Mutating a minibinder against a Caulobacteraceae protein

The target is an organic solvent tolerance-like N-terminal domain-containing protein from Caulobacteraceae, possibly just one domain of it. Its binding site is made mostly of beta strands and nearby loops, and the binder is an 80-residue miniprotein.

Target sequence: MRKVTTITAAMVALALGAGAAQAQIAPRSNAPVDIAADQSDFLTQECRSIWKGDVEALQARTRLRAQTLNVYAVKKGDECGETDRLVAEGNVYYVEADRTVRADTAVYTARAETITLTGNVVVVQGKSVARAERVVINLQTGQSQMFAGSKGRGSKNRVRGIFYPAGNPG

Starting binder: MSMRMRYPVHAPPGIEELLEELQRRYPKAEISYSYESEDIINIVVESSNNNDWFKIGAELQKQIDAGEAERRAREGGSSQ

Predicted starting complex, target first:
């Protein structure tokens, strides 16, 4: 009982089972968010920075590219607190080790630890390709959910994908 | 979560003195730089205090913009 256990009792399985074994590439590793672009502006009164032109944001092994990026921090009186969210727009590419997601817009919400990609979403993983209107990536678990607007028999608003056998790029 | 920014820019006049002053004023921030070439400085600022990060970013951008304006004026004025 000595030390191993721990906390298992309270949130044990949750904290450990959160895909930690397989999804540790997730941005929630608290690595710095590294931002570069052609130009930037810092609106300290709004606790907001604006990045434009070939924007790249890097956190751990995740890279986000876009035409513009807005960084919002919580306003605490006359000071800026924690980063609240990132809003990327314009030919957005969200790149992980094995997965690339293209969209028109991506919103990273630090509190929820999710990235929501919307607008002509294409997910490429290995040789597999899937299309959706919205993809939500849970950064705590590494799981993603794809949404196609509406669902129904015969509906054209279904999630669509092209899947290949693993390991065969042919 | 910490924030980091990278500024590969033409080195404005007095940039190293400004970076030293900013490091003194914001001792919890991590400010570093290196020259990518004779004229290009790469400035890196990391801070877990977003208030500092925003203030440092604003001061850096102001100096960079001023240096760009001066550089453009010199190039135009020094034409052959």
């Amino acid at each position: 009982m000595r030390k191993v256990t721990t906390i298992t009792a309270a949130m044990v399985a949750l904290a450990l089972g959160a895909g930690a074994a397989q999804a540790q590439i997730a941005p929630r590793s608290n690595a710095p968010v590294d931002i570069a672009a052609d130009q930037s502006d810092f609106l300290t009164q709004e606790c907001r920075s604006i990045w434009k032109g070939d924007v790249e944001a890097l956190q751990a092994r995740t890279r986000l590219r876009a035409q513009t990026l807005n960084v919002y921090a919580v306003k605490k009186g006359d000071e800026c607190g924690e980063t609240d969210r990132l809003v990327a727009e314009g030919n957005v590419y969200y790149v992980e080790a094995d997965r690339t997601v293209r969209a028109d817009t991506a919103v990273y919400t630090a509190r929820a630890e999710t990235i929501t990609l919307t607008g002509n979403v294409v997910v490429v993983q290995g040789k597999s390709v899937a299309r959706a209107e919205r993809v939500v990536i849970n950064l705590q678990t590494g799981q993603s959910q794809m949404f196609a607007g509406s669902k129904g028999r015969g509906s054209k608003n279904r999630v669509r994908g092209i899947f290949y056998p693993a390991g065969n790029p042919g | 979560m910490s924030m980091r920014m990278r500024y590969p820019v033409h080195a404005p006049p007095g940039i190293e003195e400004l970076l030293e002053e900013l490091q003194r004023r914001y001792p919890k921030a991590e400010i570093s730089y290196s020259y990518e070439s004779e004229d290009i400085i790469n400035i890196v600022v990391e801070s877990s205090n977003n208030n500092d990060w925003f203030k440092i970013g604003a001061e850096l951008q102001k100096q960079i913009d001023a240096g760009e304006a001066e550089r453009r004026a010199r190039e135009g004025g020094s034409s052959q």

Every structure and outcome here is a computed prediction, with no affinity measurement behind it. Each mutant is built on the best design so far, the current lead, and compared with it.

At the start, the binder's first strand pairs with the target's backbone at V33 and I35. On the binder's second helix, W53 rests against target F42 and W51, while F54 sits among C47, R48, S49, A73 and C80.

The first mutant is R6K. Binder R6 forms a salt bridge with target D34 and a backbone hydrogen bond with I35. Predicted affinity holds steady, and the starting design remains the lead. Lysine keeps both interactions, suggesting that either positive side chain can serve.

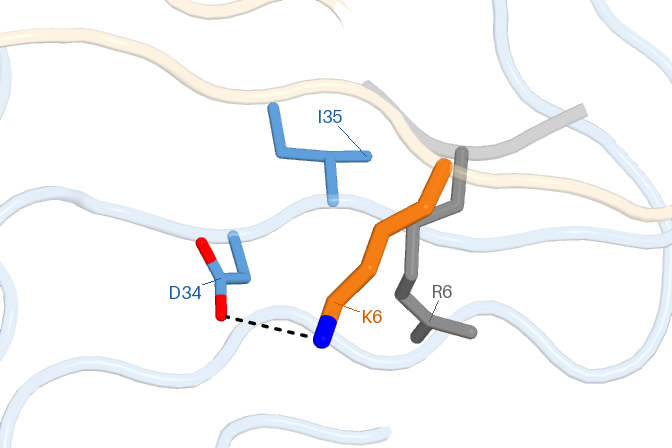
R6K beside target D34 and I35, with the old side chain in gray, the new one in orange and target residues in blue. The close-ups each come from a single predicted structure, whose polar contacts are dashed; only those that persist from model to model count as bonds in the text.

Q61L replaces a glutamine on the second helix that hydrogen-bonds to target S40. Predicted affinity barely moves, so the mutation is set aside. Leucine lies against S40 and D41, and this packing may offset the lost bond.

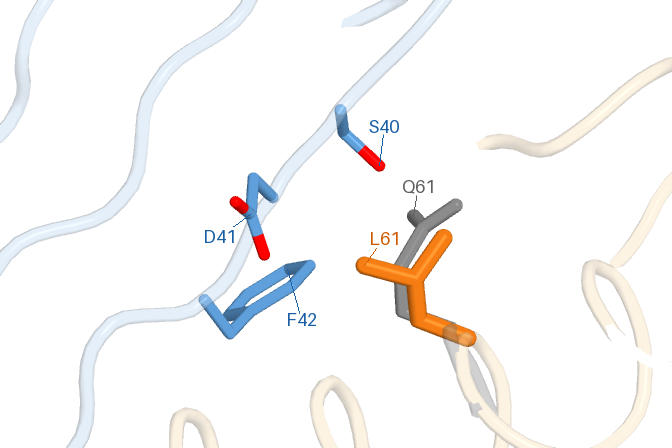
Q61L with target S40, D41 and F42.

Next come R4H and Y7S together. Binder R4 makes a salt bridge with target D34 and pairs with the backbone of V33 and I35, while Y7 only grazes S40 and F42. Predicted affinity rises, making this the current lead. Histidine hydrogen-bonds to D34 and keeps the I35 pairing, and serine has no stable contact. Binder M3 now reaches target F42 and W51. That packing may help, but neither mutation can be credited alone.

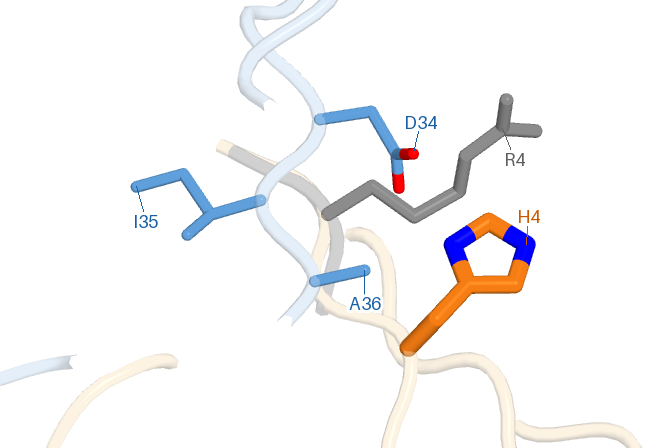
R4H with target D34, I35 and A36.

The following mutant combines H4R, S7L and S34E. Binder H4 bonds to target D34 and I35, S7 has no lasting partner, and S34, on the second strand, touches the target's M1. Predicted affinity rises sharply, and all three are carried forward. The pose shifts: R4 recovers its salt bridge and V33 pairing, L7 packs against target W51, and E34 makes no stable contact. Binder M3 trades F42 and W51 for V33. Leucine against tryptophan is a plausible hydrophobic gain, though the mutations are not separated.

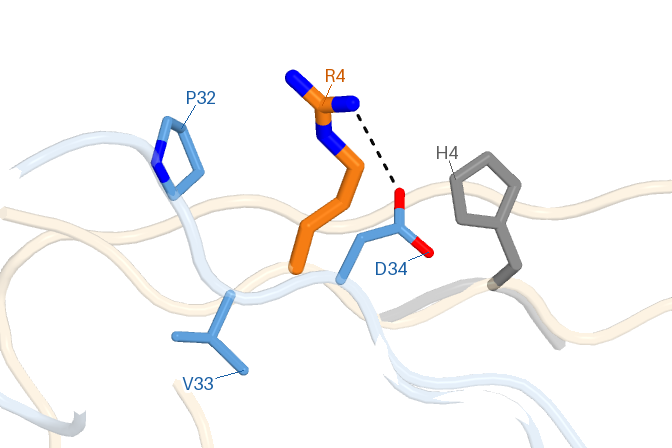
H4R with target P32, V33 and D34.

E38P and A58K change a binder loop residue with no target contact and a helix residue that brushes target F42 and T44. Predicted affinity stays level, and neither is kept. Proline remains out of contact, while lysine packs against F42 and T44 to no evident benefit.

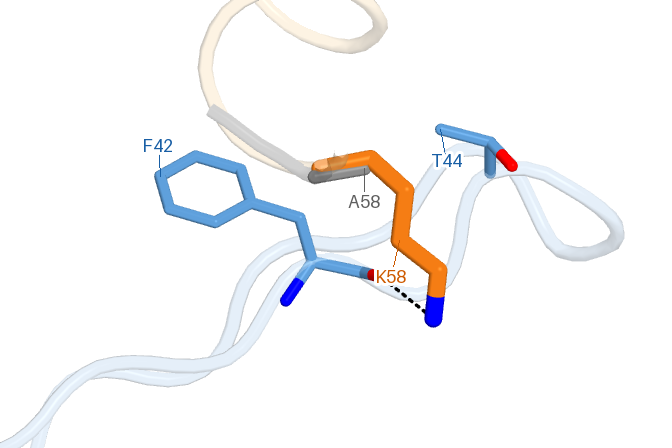
A58K with target F42 and T44.

H10R alters a position further along the first strand, where histidine has no steady hold on the target. The mutation leaves predicted affinity where it was and is dropped. Arginine finds no partner either.

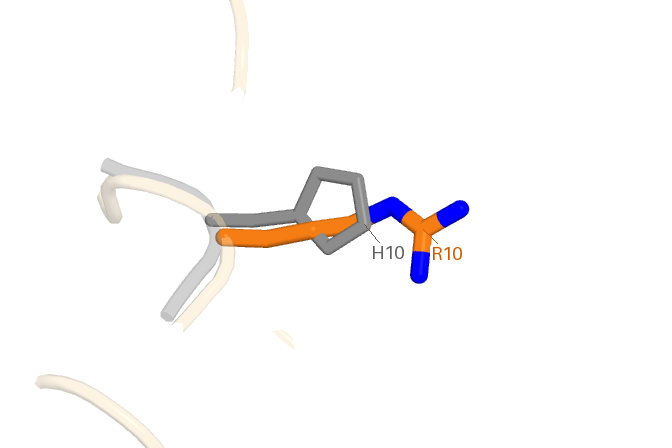
H10R, with no target residue near enough to draw.

Binder E59, on the second helix, also lacks a contact. With E59L, predicted affinity is essentially unchanged, and the lead stands. Leucine stays clear of the target, so its hydrophobic side chain probably has nothing to bury against.

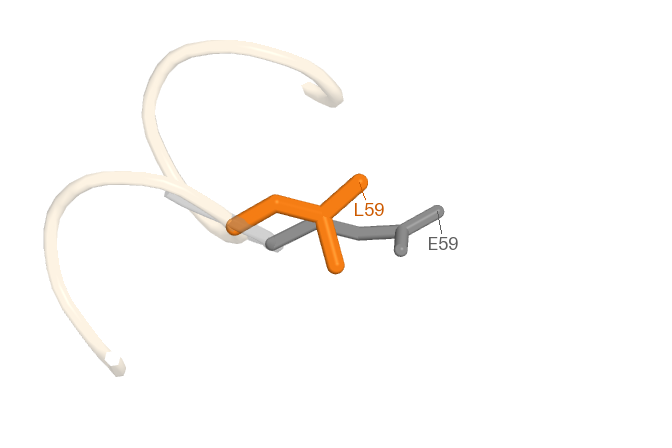
E59L, with no target residue in drawing range.

P8R swaps out a first-strand proline that makes no stable target contact. Predicted affinity rises, and the mutant becomes the current lead. Arginine has no stable contact either. Elsewhere, binder Q61 now packs against target D41, and binder D65 comes near that same, like-charged residue. The contacts do not clearly explain the gain; removing proline may let the strand settle better.

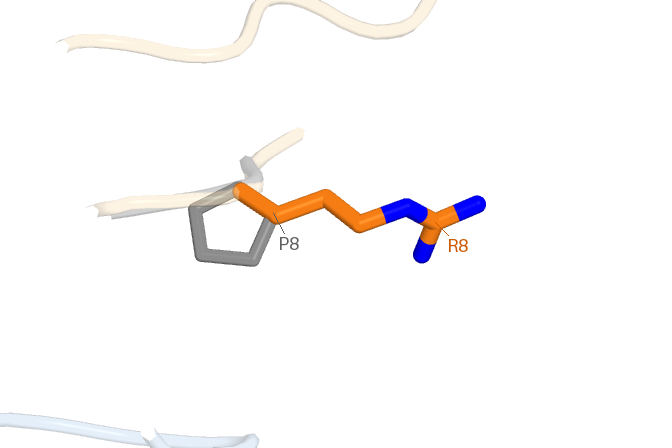
P8R, with no target residue close enough to show.

In N50E, the outgoing binder asparagine hydrogen-bonds to target T83 and the backbone of G81. There is little change in predicted affinity, so N50 stays. Glutamate bonds to T83 and packs against E82, while neighboring binder N51 loses its backbone bond to target C80. It looks like an even exchange.

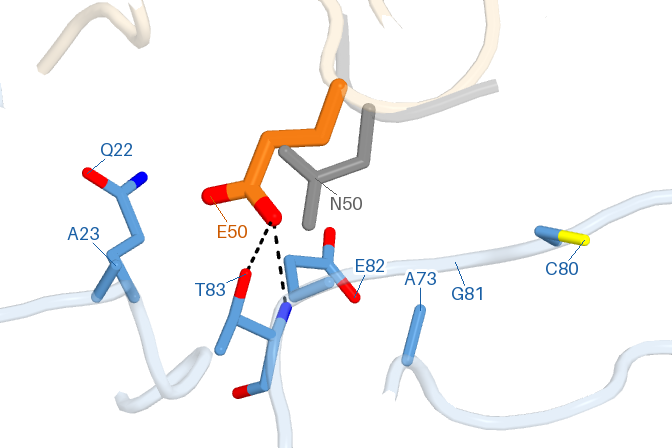
N50E with target residues including C80, G81, E82 and T83.

E16V and E46I arrive as a pair. Binder E16, on the first helix, hardly reaches target K3, and E46, on the third strand, packs against target P32. Predicted affinity falls steeply, and both are discarded. Neither replacement holds a target contact, and binder M3 loses V33, although binder S2 picks up P32. Disturbed packing near the paired strands may be responsible, but the blame cannot be assigned to one mutation.

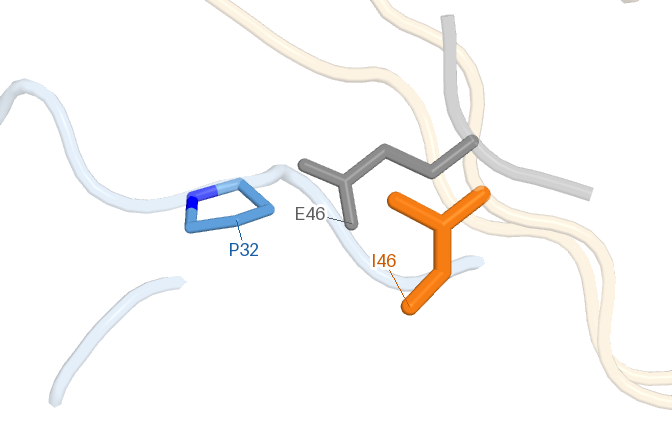
E46I with target P32.

R4L returns to the binder arginine that bridges to target D34 and pairs with V33 and I35. Predicted affinity falls, so the lead keeps R4. Leucine preserves the backbone bonds and still packs against D34, but the salt bridge is gone. Since histidine also appeared in a successful mutant, the position probably needs a side chain able to bond with the aspartate, which leucine cannot do.

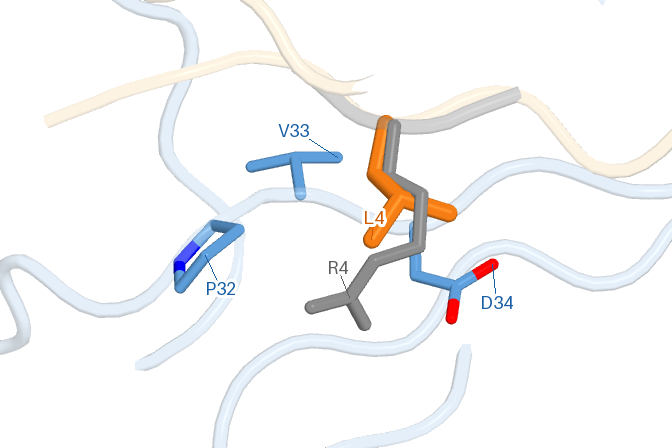
R4L with target P32, V33 and D34.

Q23L changes a first-helix glutamine that leans on target I7. Predicted affinity is about the same, and the mutation is not adopted. Leucine lets go of I7, suggesting that this contact contributes little.

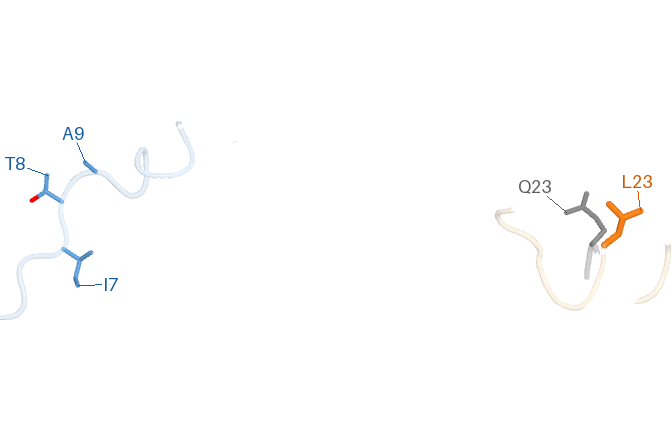
Q23L with target I7, T8 and A9.

Binder M5 sits between R4 and R6 and packs against target F42 and W51. With M5P, predicted affinity falls dramatically, and the mutant is rejected. The complex cannot be modelled with confidence, so its contacts are uncertain. Proline probably both distorts the pairing strand and removes the long side chain that reached those aromatic rings.

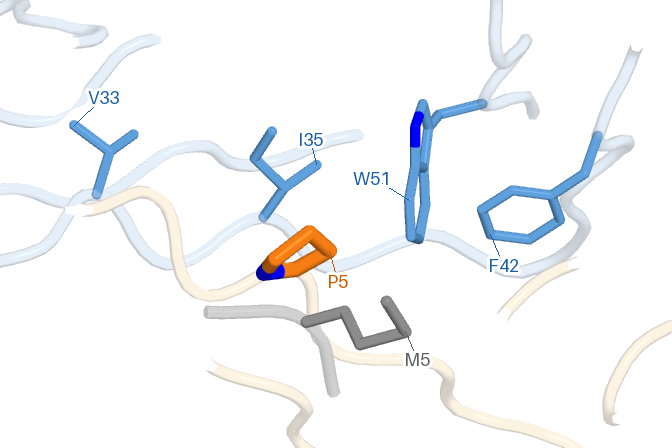
M5P with target V33, I35, F42 and W51.

K28Y replaces a binder loop lysine that just skims target A9. Predicted affinity shows no real shift, and the lead is unchanged. Tyrosine finds no stable place on the target.

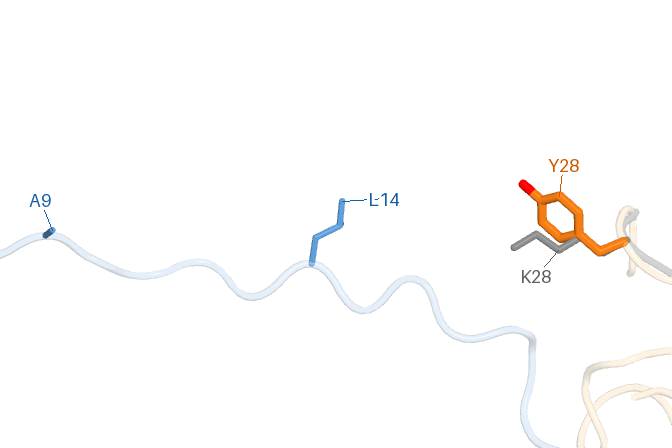
K28Y with target A9 and L14.

A58G trims the helix alanine that lightly touches target F42 and T44. Predicted affinity rises, giving a new lead. Glycine itself makes only glancing contact, but binder F54 gains a hydrogen bond from its backbone to T44, and binder K55 packs against T44. Losing the methyl group may let the helix nestle closer. The earlier lysine was tolerated, perhaps because it is flexible, but did not bring those contacts.

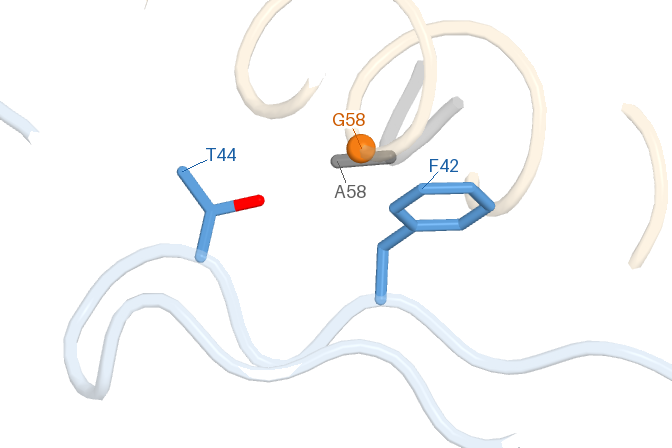
A58G with target F42 and T44.

Q61Y revisits the binder glutamine that now hydrogen-bonds to the side chain and backbone of target S40 and packs against D41. The result is a large fall in predicted affinity, so Q61 stays. Tyrosine lies against D41 and F42 and loses S40. Leucine gave up hydrogen bonding harmlessly in an earlier lead, so the ring's bulk is the likelier problem.

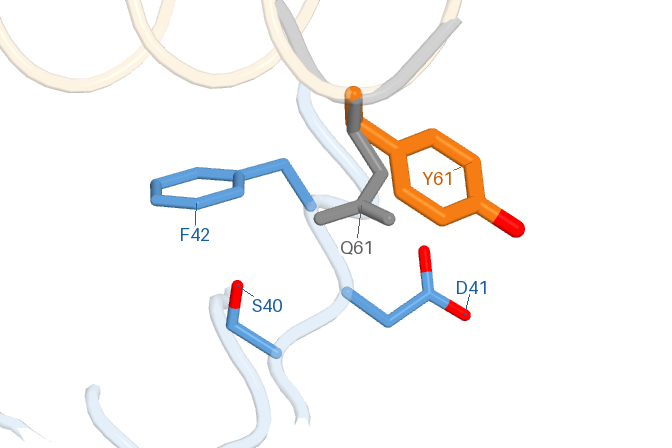
Q61Y with target S40, D41 and F42.

Another mutant combines Y35H, E38Q and S48I. Binder Y35 and E38 have no steady contacts, and S48 only brushes target Q22. Predicted affinity stays flat, and none is retained. All three replacements remain without a stable partner.

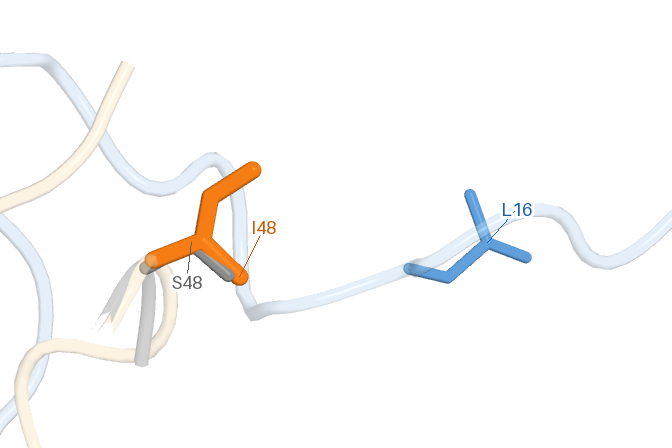
S48I with target L16.

The best design overall is the lead that gained A58G. It differs from the start by Y7L, P8R, S34E and A58G, with much higher predicted affinity and a confidently modelled interface.

Final binder: MSMRMRLRVHAPPGIEELLEELQRRYPKAEISYEYESEDIINIVVESSNNNDWFKIGGELQKQIDAGEAERRAREGGSSQ

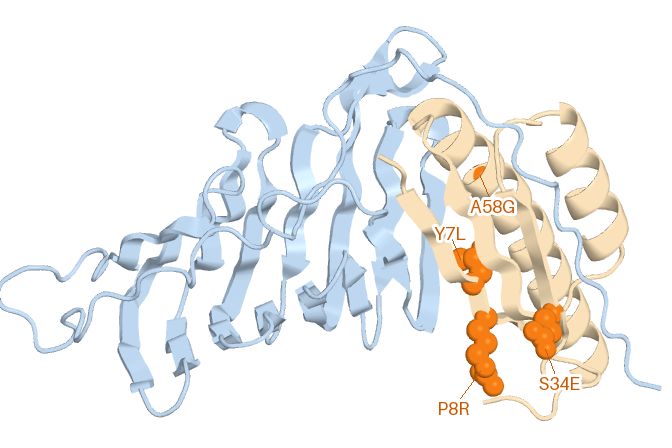
The final complex, with the target in pale blue, the binder in pale orange and side chains that differ from the start as orange spheres.

The predictions favor a binder whose first strand pairs with target V33 and I35. Target D34 is well served by arginine at binder position 4 and arginine or lysine at 6. Hydrophobic M5 covers target F42 and W51, and L7 adds to the W51 contact, though it was never tested alone. Position 8 does better with arginine than proline.

On the second helix, aromatic W53 and F54 pack broadly against the target, while polar N50 and N51 bond to the stretch from C80 to T83; of these, only N50 was varied. The predictions favor glycine at 58, facing target T44, and a medium-sized side chain such as glutamine or leucine at 61, beside S40. They argue against leucine at 4, proline at 5, tyrosine at 61 and the combination of E16V with E46I. Most changes at the fringe of the interface or beyond it make little predicted difference.